Student: The target is an archaeal VapC family toxin from a type II toxin-antitoxin system.

Target sequence: MSKRKIEGIIDASTFYPLLKKVGKSAASLLTRLAILDLTKYELGNVIWKEHMLGLIDDWKNCIENWSKIIEEMQTYSIKIQHLKYVENIAIERNLTFYDASYIYVSEANNLKLITLDEDMLNKCKNSISLDKFLIEHP

Starting minibinder: MSEADRRRARRRARRARLGLPVTEEADLLVGFADAYGIDSDNAYEALRRYVATGDYDEFNRFVEENADDEPPFQ

Predicted structure:
């Protein structure tokens, strides 16, 4: 089974700003990025919150469109035997378990973590801001 | 095999019959175009031009010109 060359993992809060900043030309960047299994739940929660704030009118269409992209993205998950490593990151670096999951996958696989979250930027050796990532991948 | 895997296989079979790539890259490009409201025939034409040139600019230009104006994620 062949794999795409994945250069980085993007967190949920950064995925949407990436699409807004790059727009309709984002497809090539997305082919080089991965998400976590967790990411679809976080995006579902974002859509719910933005609908409640009046920012999304047609949440069903929004879910359908997100699904068309996420279905095809490379996705990492955390195996049960590795939960202790994620927990150690969360405890030692004072992060939520969810943020530590991104950091674990990034560091364990030597992948960049593209994030707007200052805590993750300060606490993950492989992290890169969205703006810096876009400069390096014009 | 998951439901998603079966859908992907059907989409790949259709592209294979049209001489289009069945790579993971092509899966994402077509899915991206679909998310922006581009029908499959137009997405396949955009993909064909990309494959012939190796240039994402042709695909991106087509999506930019033919996609719905509304952001699909808002």
């Amino acid at each position: 089974m062949s794999k795409r060359k994945i250069e980085g993992i993007i967190d949920a809060s950064t995925f949407y700003p990436l699409l807004k900043k790059v727009g309709k030309s984002a497809a090539s960047l997305l082919t080089r990025l991965a998400i976590l299994d967790l990411t679809k739940y976080e995006l579902g929660n974002v859509i719910w919150k933005e609908h409640m704030l009046g920012l999304i009118d047609d949440w069903k269409n929004c879910i359908e469109n997100w699904s068309k992209i996420i279905e095809e993205m490379q996705t990492y998950s955390i195996k049960i035997q590795h939960l202790k490593y994620v927990e150690n990151i969360a405890i030692e670096r004072n992060l939520t378990f969810y943020d530590a999951s991104y950091i674990y996958v990034s560091e364990a696989n030597n992948l960049k973590l593209i994030t707007l979250d200052e805590d993750m930027l300060n606490k993950c050796k492989n992290s890169i801001s969205l703006d810096k990532f876009l400069i390096e991948h014009p | 095999m998951s439901e998603a895997d079966r859908r992907r296989a059907r989409r790949r079979a259709r592209r294979a019959r049209l001489g289009l790539p069945v790579t993971e890259e092509a899966d994402l490009l077509v899915g991206f175009a679909d998310a922006y409201g581009i029908d499959s025939d137009n997405a396949y034409e955009a993909l064909r031009r990309y494959v012939a040139t190796g240039d994402y600019d042709e695909f991106n230009r087509f999506v930019e010109e033919n996609a719905d104006d509304e952001p699909p994620f808002q």

Tutor: All structures and effects on binding described here are computed predictions, not laboratory measurements.

Student: What does F73Y do to the binder in the first round?

Tutor: Its predicted effect is negative. F73, in the binder's tail loop, nestles among target Y16, L19, N65, W66 and I69. With tyrosine, the binder has no reliable placement, perhaps because the added hydroxyl suits this largely nonpolar pocket poorly. The start remains the reference, our best design so far.

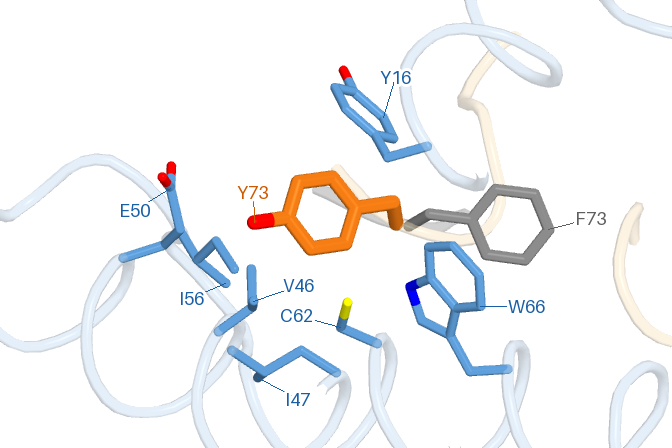
F73Y, with the old side chain gray, the new one orange and target residues, including Y16 and W66, blue. Throughout, dashed lines are the polar contacts of just the one model drawn; a bond that most other predictions lack is treated as absent in the text.

Student: What about L29P/Y56H?

Tutor: Computed binding goes down sharply. Binder L29, in helix 2, rests on target A27, and binder Y56, in helix 4, on target S28. The variant's docking is uncertain. Proline may disrupt the helix, but either swap could be responsible.

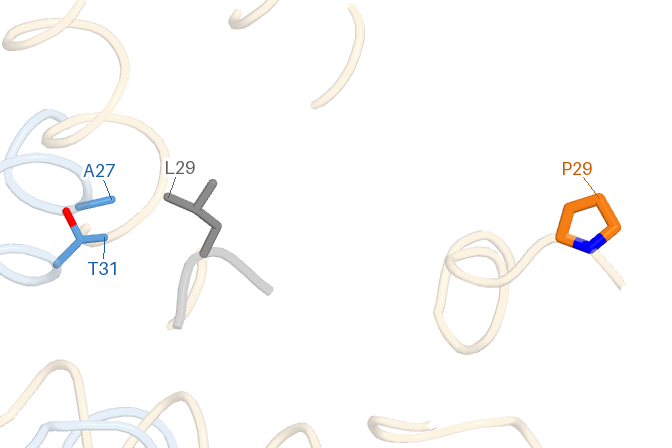
L29P, overlaid on the reference pose, near target A27 and T31.

Student: And G31I/Y56N?

Tutor: That pair is predicted to be deleterious. G31, in binder helix 2, just grazes target K68 and I69. Isoleucine might crowd them, while asparagine removes the ring lying against target S28. No dependable complex emerges to check either idea.

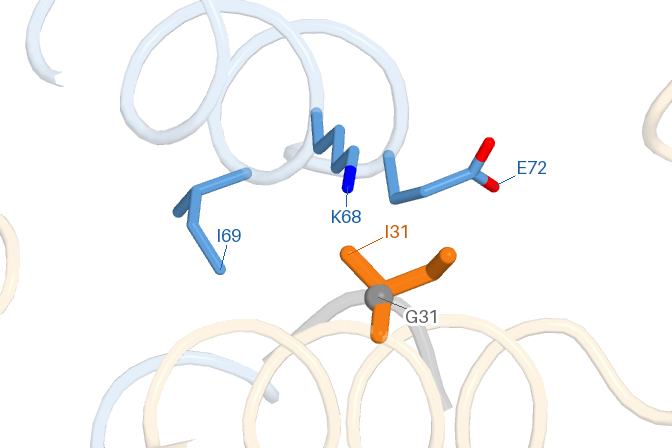
G31I beside target K68, I69 and E72.

Student: How does L28Y fare?

Tutor: The modelled interface deteriorates greatly. L28 reaches from binder helix 2 to target L30, T31 and E72. Tyrosine leaves the binding mode unresolved, suggesting that its bulky ring cannot stand in for leucine's shape.

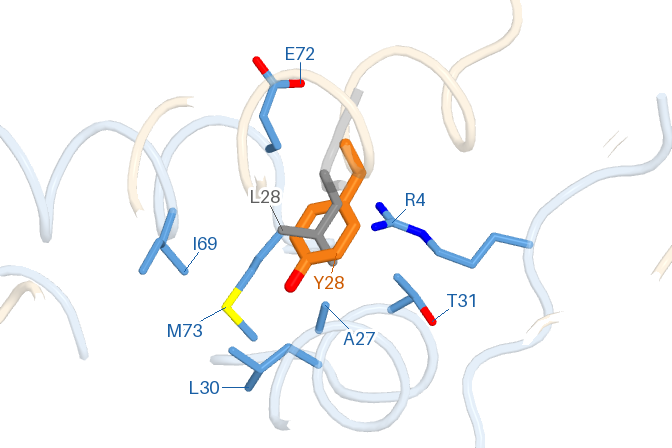
L28Y among target L30, T31, I69 and E72.

Student: What happens with L28I/A67L?

Tutor: The predicted effect is strongly negative, with no trustworthy arrangement of the chains. Isoleucine branches nearer the backbone than leucine and may fit less well against target L30 and T31. However, the binder's loop residue A67, touching target K24, also grows, so the cause is unclear.

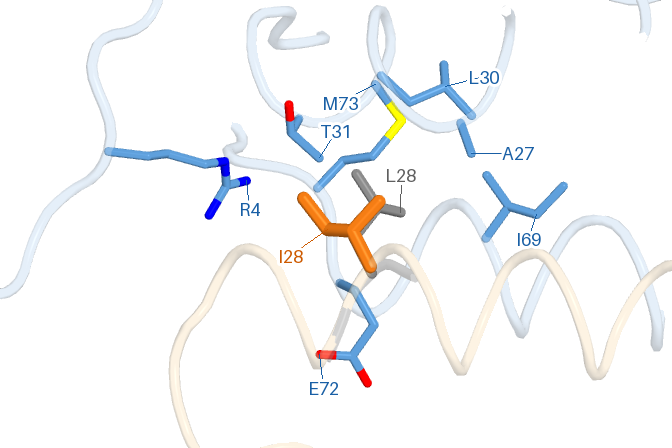
L28I with target L30, T31 and E72.

Student: What comes of E24R/Y56F?

Tutor: Computed binding goes up. In binder helix 2, E24 only brushes target R4, whereas R24 hydrogen-bonds to the backbone of target T31 and leans on target Q74. Binder F56 keeps the contact with target S28 and adds R4 and A27. Binder E25 also meets target R4, and binder L28 reaches target I69. Arginine's long reach and the less polar ring could each help. This becomes the reference.

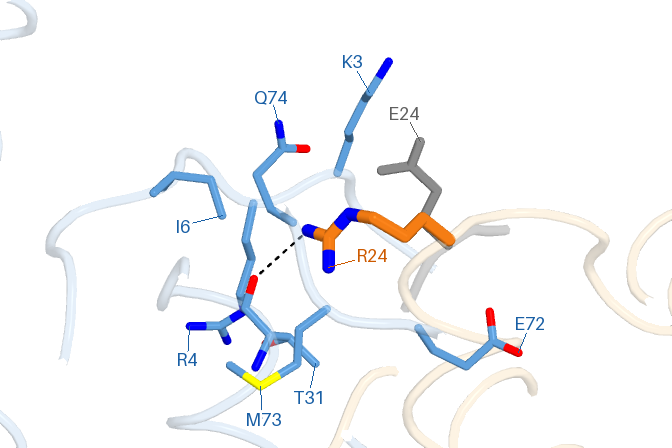
E24R near target R4, T31, E72 and Q74.

Student: From there, what does R24K/L29V do?

Tutor: It is predicted to be highly deleterious, and the binder's position becomes uncertain. Lysine may miss arginine's hydrogen bond to target T31. Valine, shorter and less suited to helices than leucine, may lose target A27.

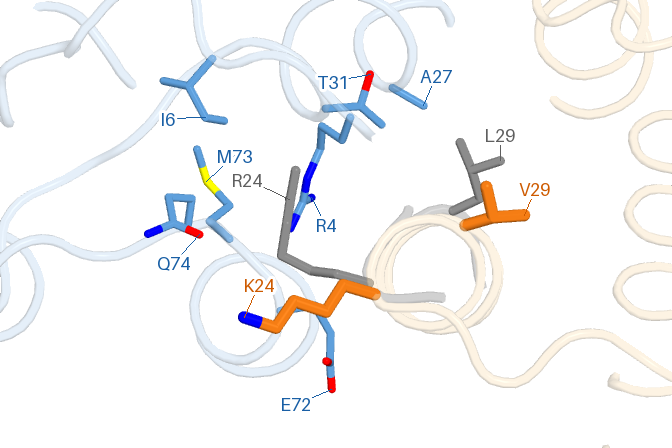
R24K/L29V with target A27, T31, E72 and Q74.

Student: And the round with R61A/N66H?

Tutor: The modelled interface improves, and both swaps carry forward. Neither position, both in binder helix 4, touches the target consistently before or after. Elsewhere, binder R24 gains a hydrogen bond to the backbone of target E72, while binder E64 leaves target K24. The contacts don't clearly explain the gain.

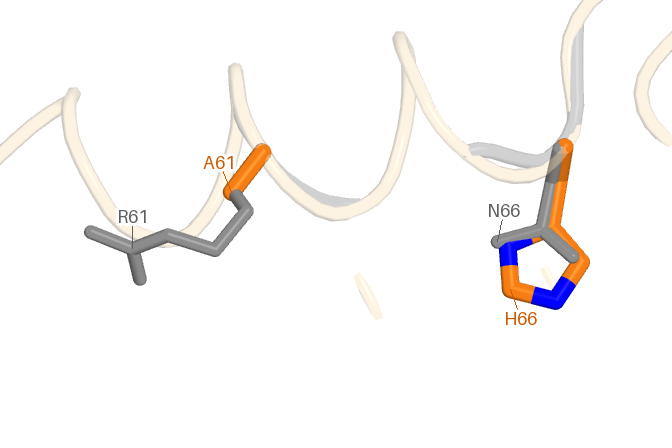
R61A/N66H, with no target residue near enough to draw.

Student: What about F62V?

Tutor: The predicted effect is positive, so it joins the reference. Neither side chain at this helix 4 position holds a target contact, but binder V51 now meets target M1, and binder Q74 meets target K20. A smaller residue may let the binder settle differently.

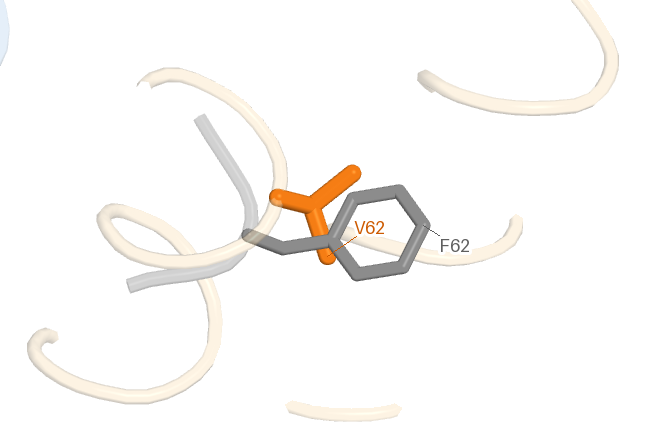
F62V, with no target residue within drawing range.

Student: How does L28N/F56H compare?

Tutor: Computed binding drops steeply, and no convincing complex forms. Binder L28 lies against target L30, T31 and E72, and binder F56 against target R4, A27 and S28. Both replacements are more polar and probably costlier to bury.

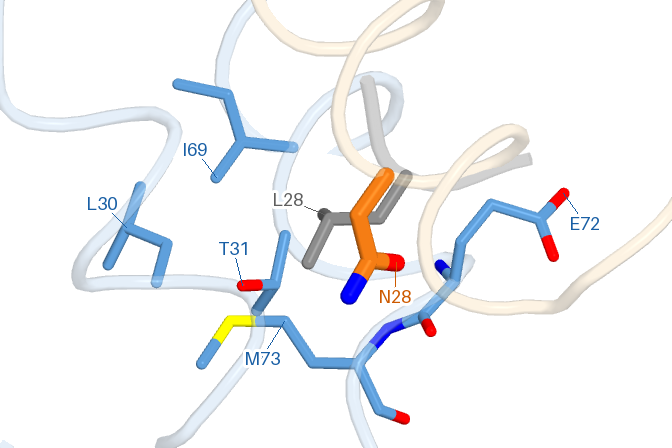
L28N facing target L30, T31, E72 and M73.

Student: What does E25D/A35L bring?

Tutor: The modelled interface deteriorates markedly. In binder helix 2, the shorter D25 still touches target T31 but loses glutamate's salt bridge to target R4. Binder L35 retains target N65 and I69 but not K68. In the tail, F73 trades target I69 for Y16, possibly displaced by the larger leucine, though neither swap is isolated.

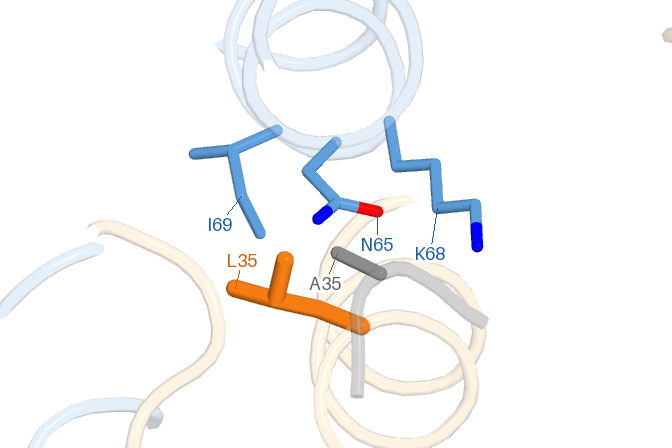
A35L against target N65, K68 and I69.

Student: And D27Q?

Tutor: It is predicted to be deleterious. D27, in binder helix 2, sits against target E72, another negative charge. Glutamine keeps the contact without the repulsion, so local chemistry doesn't explain the result. Farther off, binder D69 gains a salt bridge to target K24, but binder Y36 loses its hydrogen bond to that residue's backbone, and binder F56 leaves target A27.

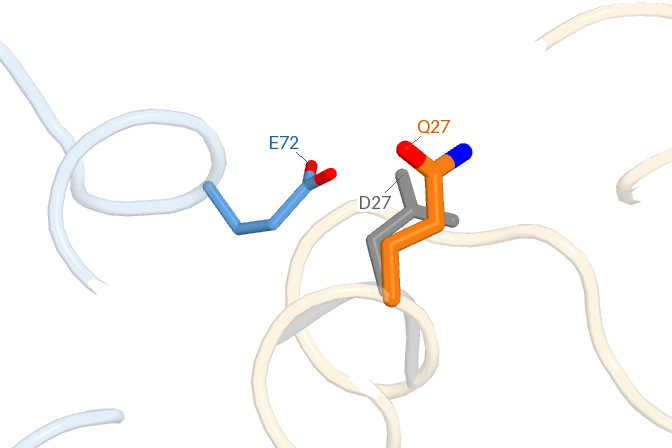
D27Q next to target E72.

Student: What is the effect of F56L/F73I?

Tutor: Computed binding goes far down. Binder L56 keeps target R4 and S28 but loses A27. Binder I73 touches target Y16 and W66, giving up L19, N65 and I69. Binder Y36 also loses its hydrogen bonds to the target backbone. Hydrophobicity alone seems insufficient, and at least one site may need a broad ring.

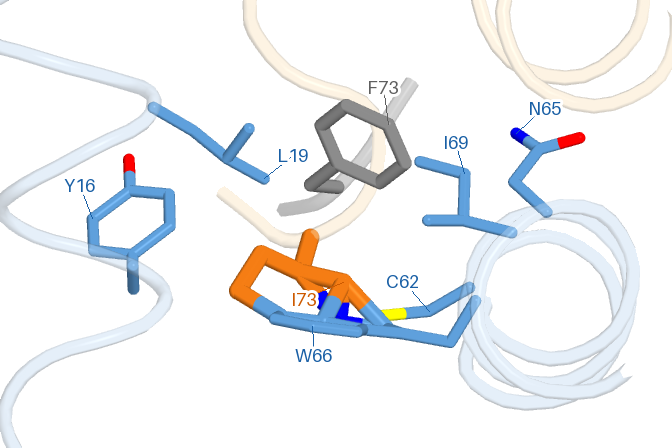
F73I among target Y16, L19, N65, W66 and I69.

Student: How about G31A?

Tutor: This swap is predicted to be beneficial and enters the reference. The new methyl rests on target K68, which glycine hardly reaches. Binder F73 gains a backbone hydrogen bond to target W66, although binder A35 loses target K68 and I69. Alanine plausibly steadies helix 2 and fills a gap that may be too tight for isoleucine.

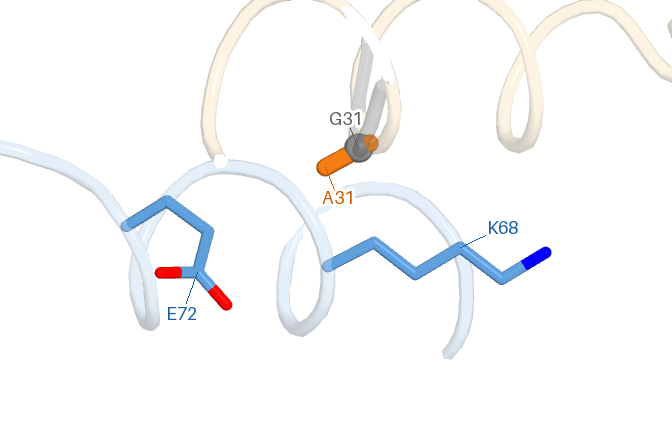
G31A beside target K68 and E72.

Student: What happens with A35P/N60W?

Tutor: The predicted effect is very negative. Binder P35 still touches target N65, and W60, in binder helix 4, presses on target K24, which asparagine only skims. Yet along binder helix 2, R24 loses its hydrogen bond to target E72, L28 leaves target M73 and F32 trades target K24 for L19. Proline may distort that helix, though tryptophan could contribute.

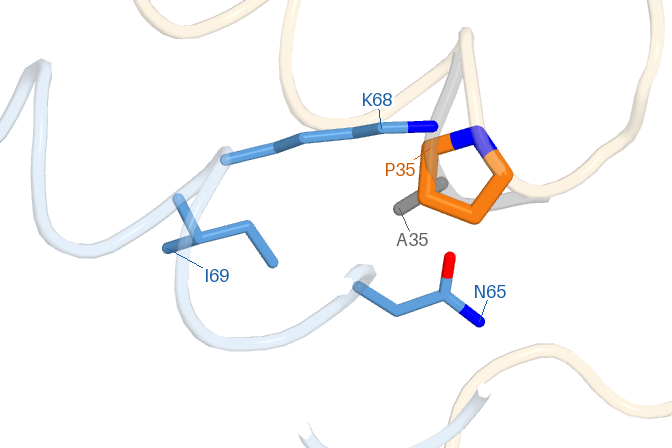
A35P near target N65, K68 and I69.

Student: And P21R?

Tutor: Computed binding falls substantially. P21, in the binder loop before helix 2, touches target M1, and with arginine the binder cannot be placed reliably. Proline's rigidity may help position that loop.

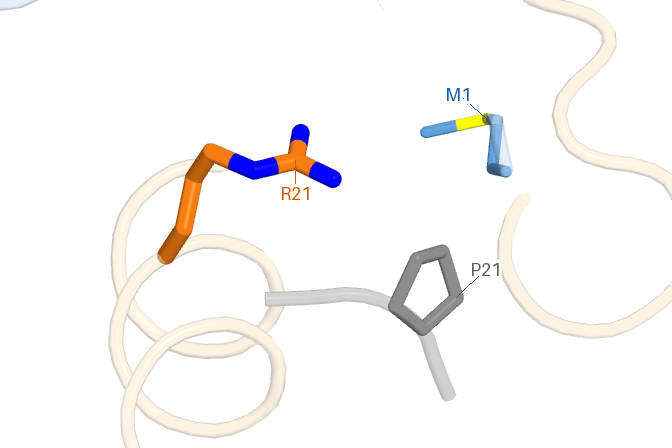
P21R, superimposed on the reference pose, beside target M1.

Student: Which design comes out best overall?

Tutor: The one carrying E24R/G31A/Y56F/R61A/F62V/N66H. Its predicted binding is far better than the start's, and its interface is modelled with confidence.

Its sequence: MSEADRRRARRRARRARLGLPVTREADLLVAFADAYGIDSDNAYEALRRYVATGDFDEFNAVVEEHADDEPPFQ

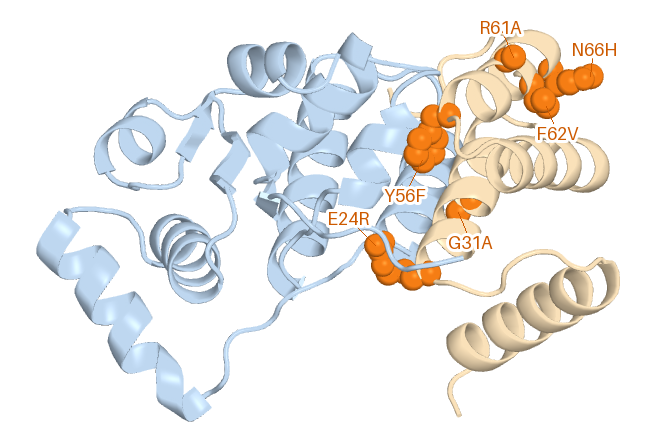
The whole final complex, with the target pale blue, the binder pale orange and side chains that differ from the start as orange spheres.

Student: So what does this target want from a binder?

Tutor: The predictions favor a closely fitted hydrophobic center: binder L28 against target L30, T31 and M73, binder F32 against target A26, A27, L30 and I69, and binder F73 against target L19, W66 and I69. They also favor alanine at binder position 31 and proline at 21. R24, E25, L29, A35 and F56 look worth keeping in the binder, though that evidence comes from paired swaps.

Around this center, binder R7, R8, E25 and D34 form salt bridges with target E71, E72, R4 and K68 respectively, while binder R24 and Y36 hydrogen-bond to the target backbone. Positions away from the interface, such as binder 62, can matter too.

The predictions disfavor tyrosine at binder positions 28 and 73, and glutamine at 27 despite the nearby like charge. Less directly, they argue against proline within helix 2, bulky residues at 31 or 35, and smaller or more polar replacements for the phenylalanine at 56.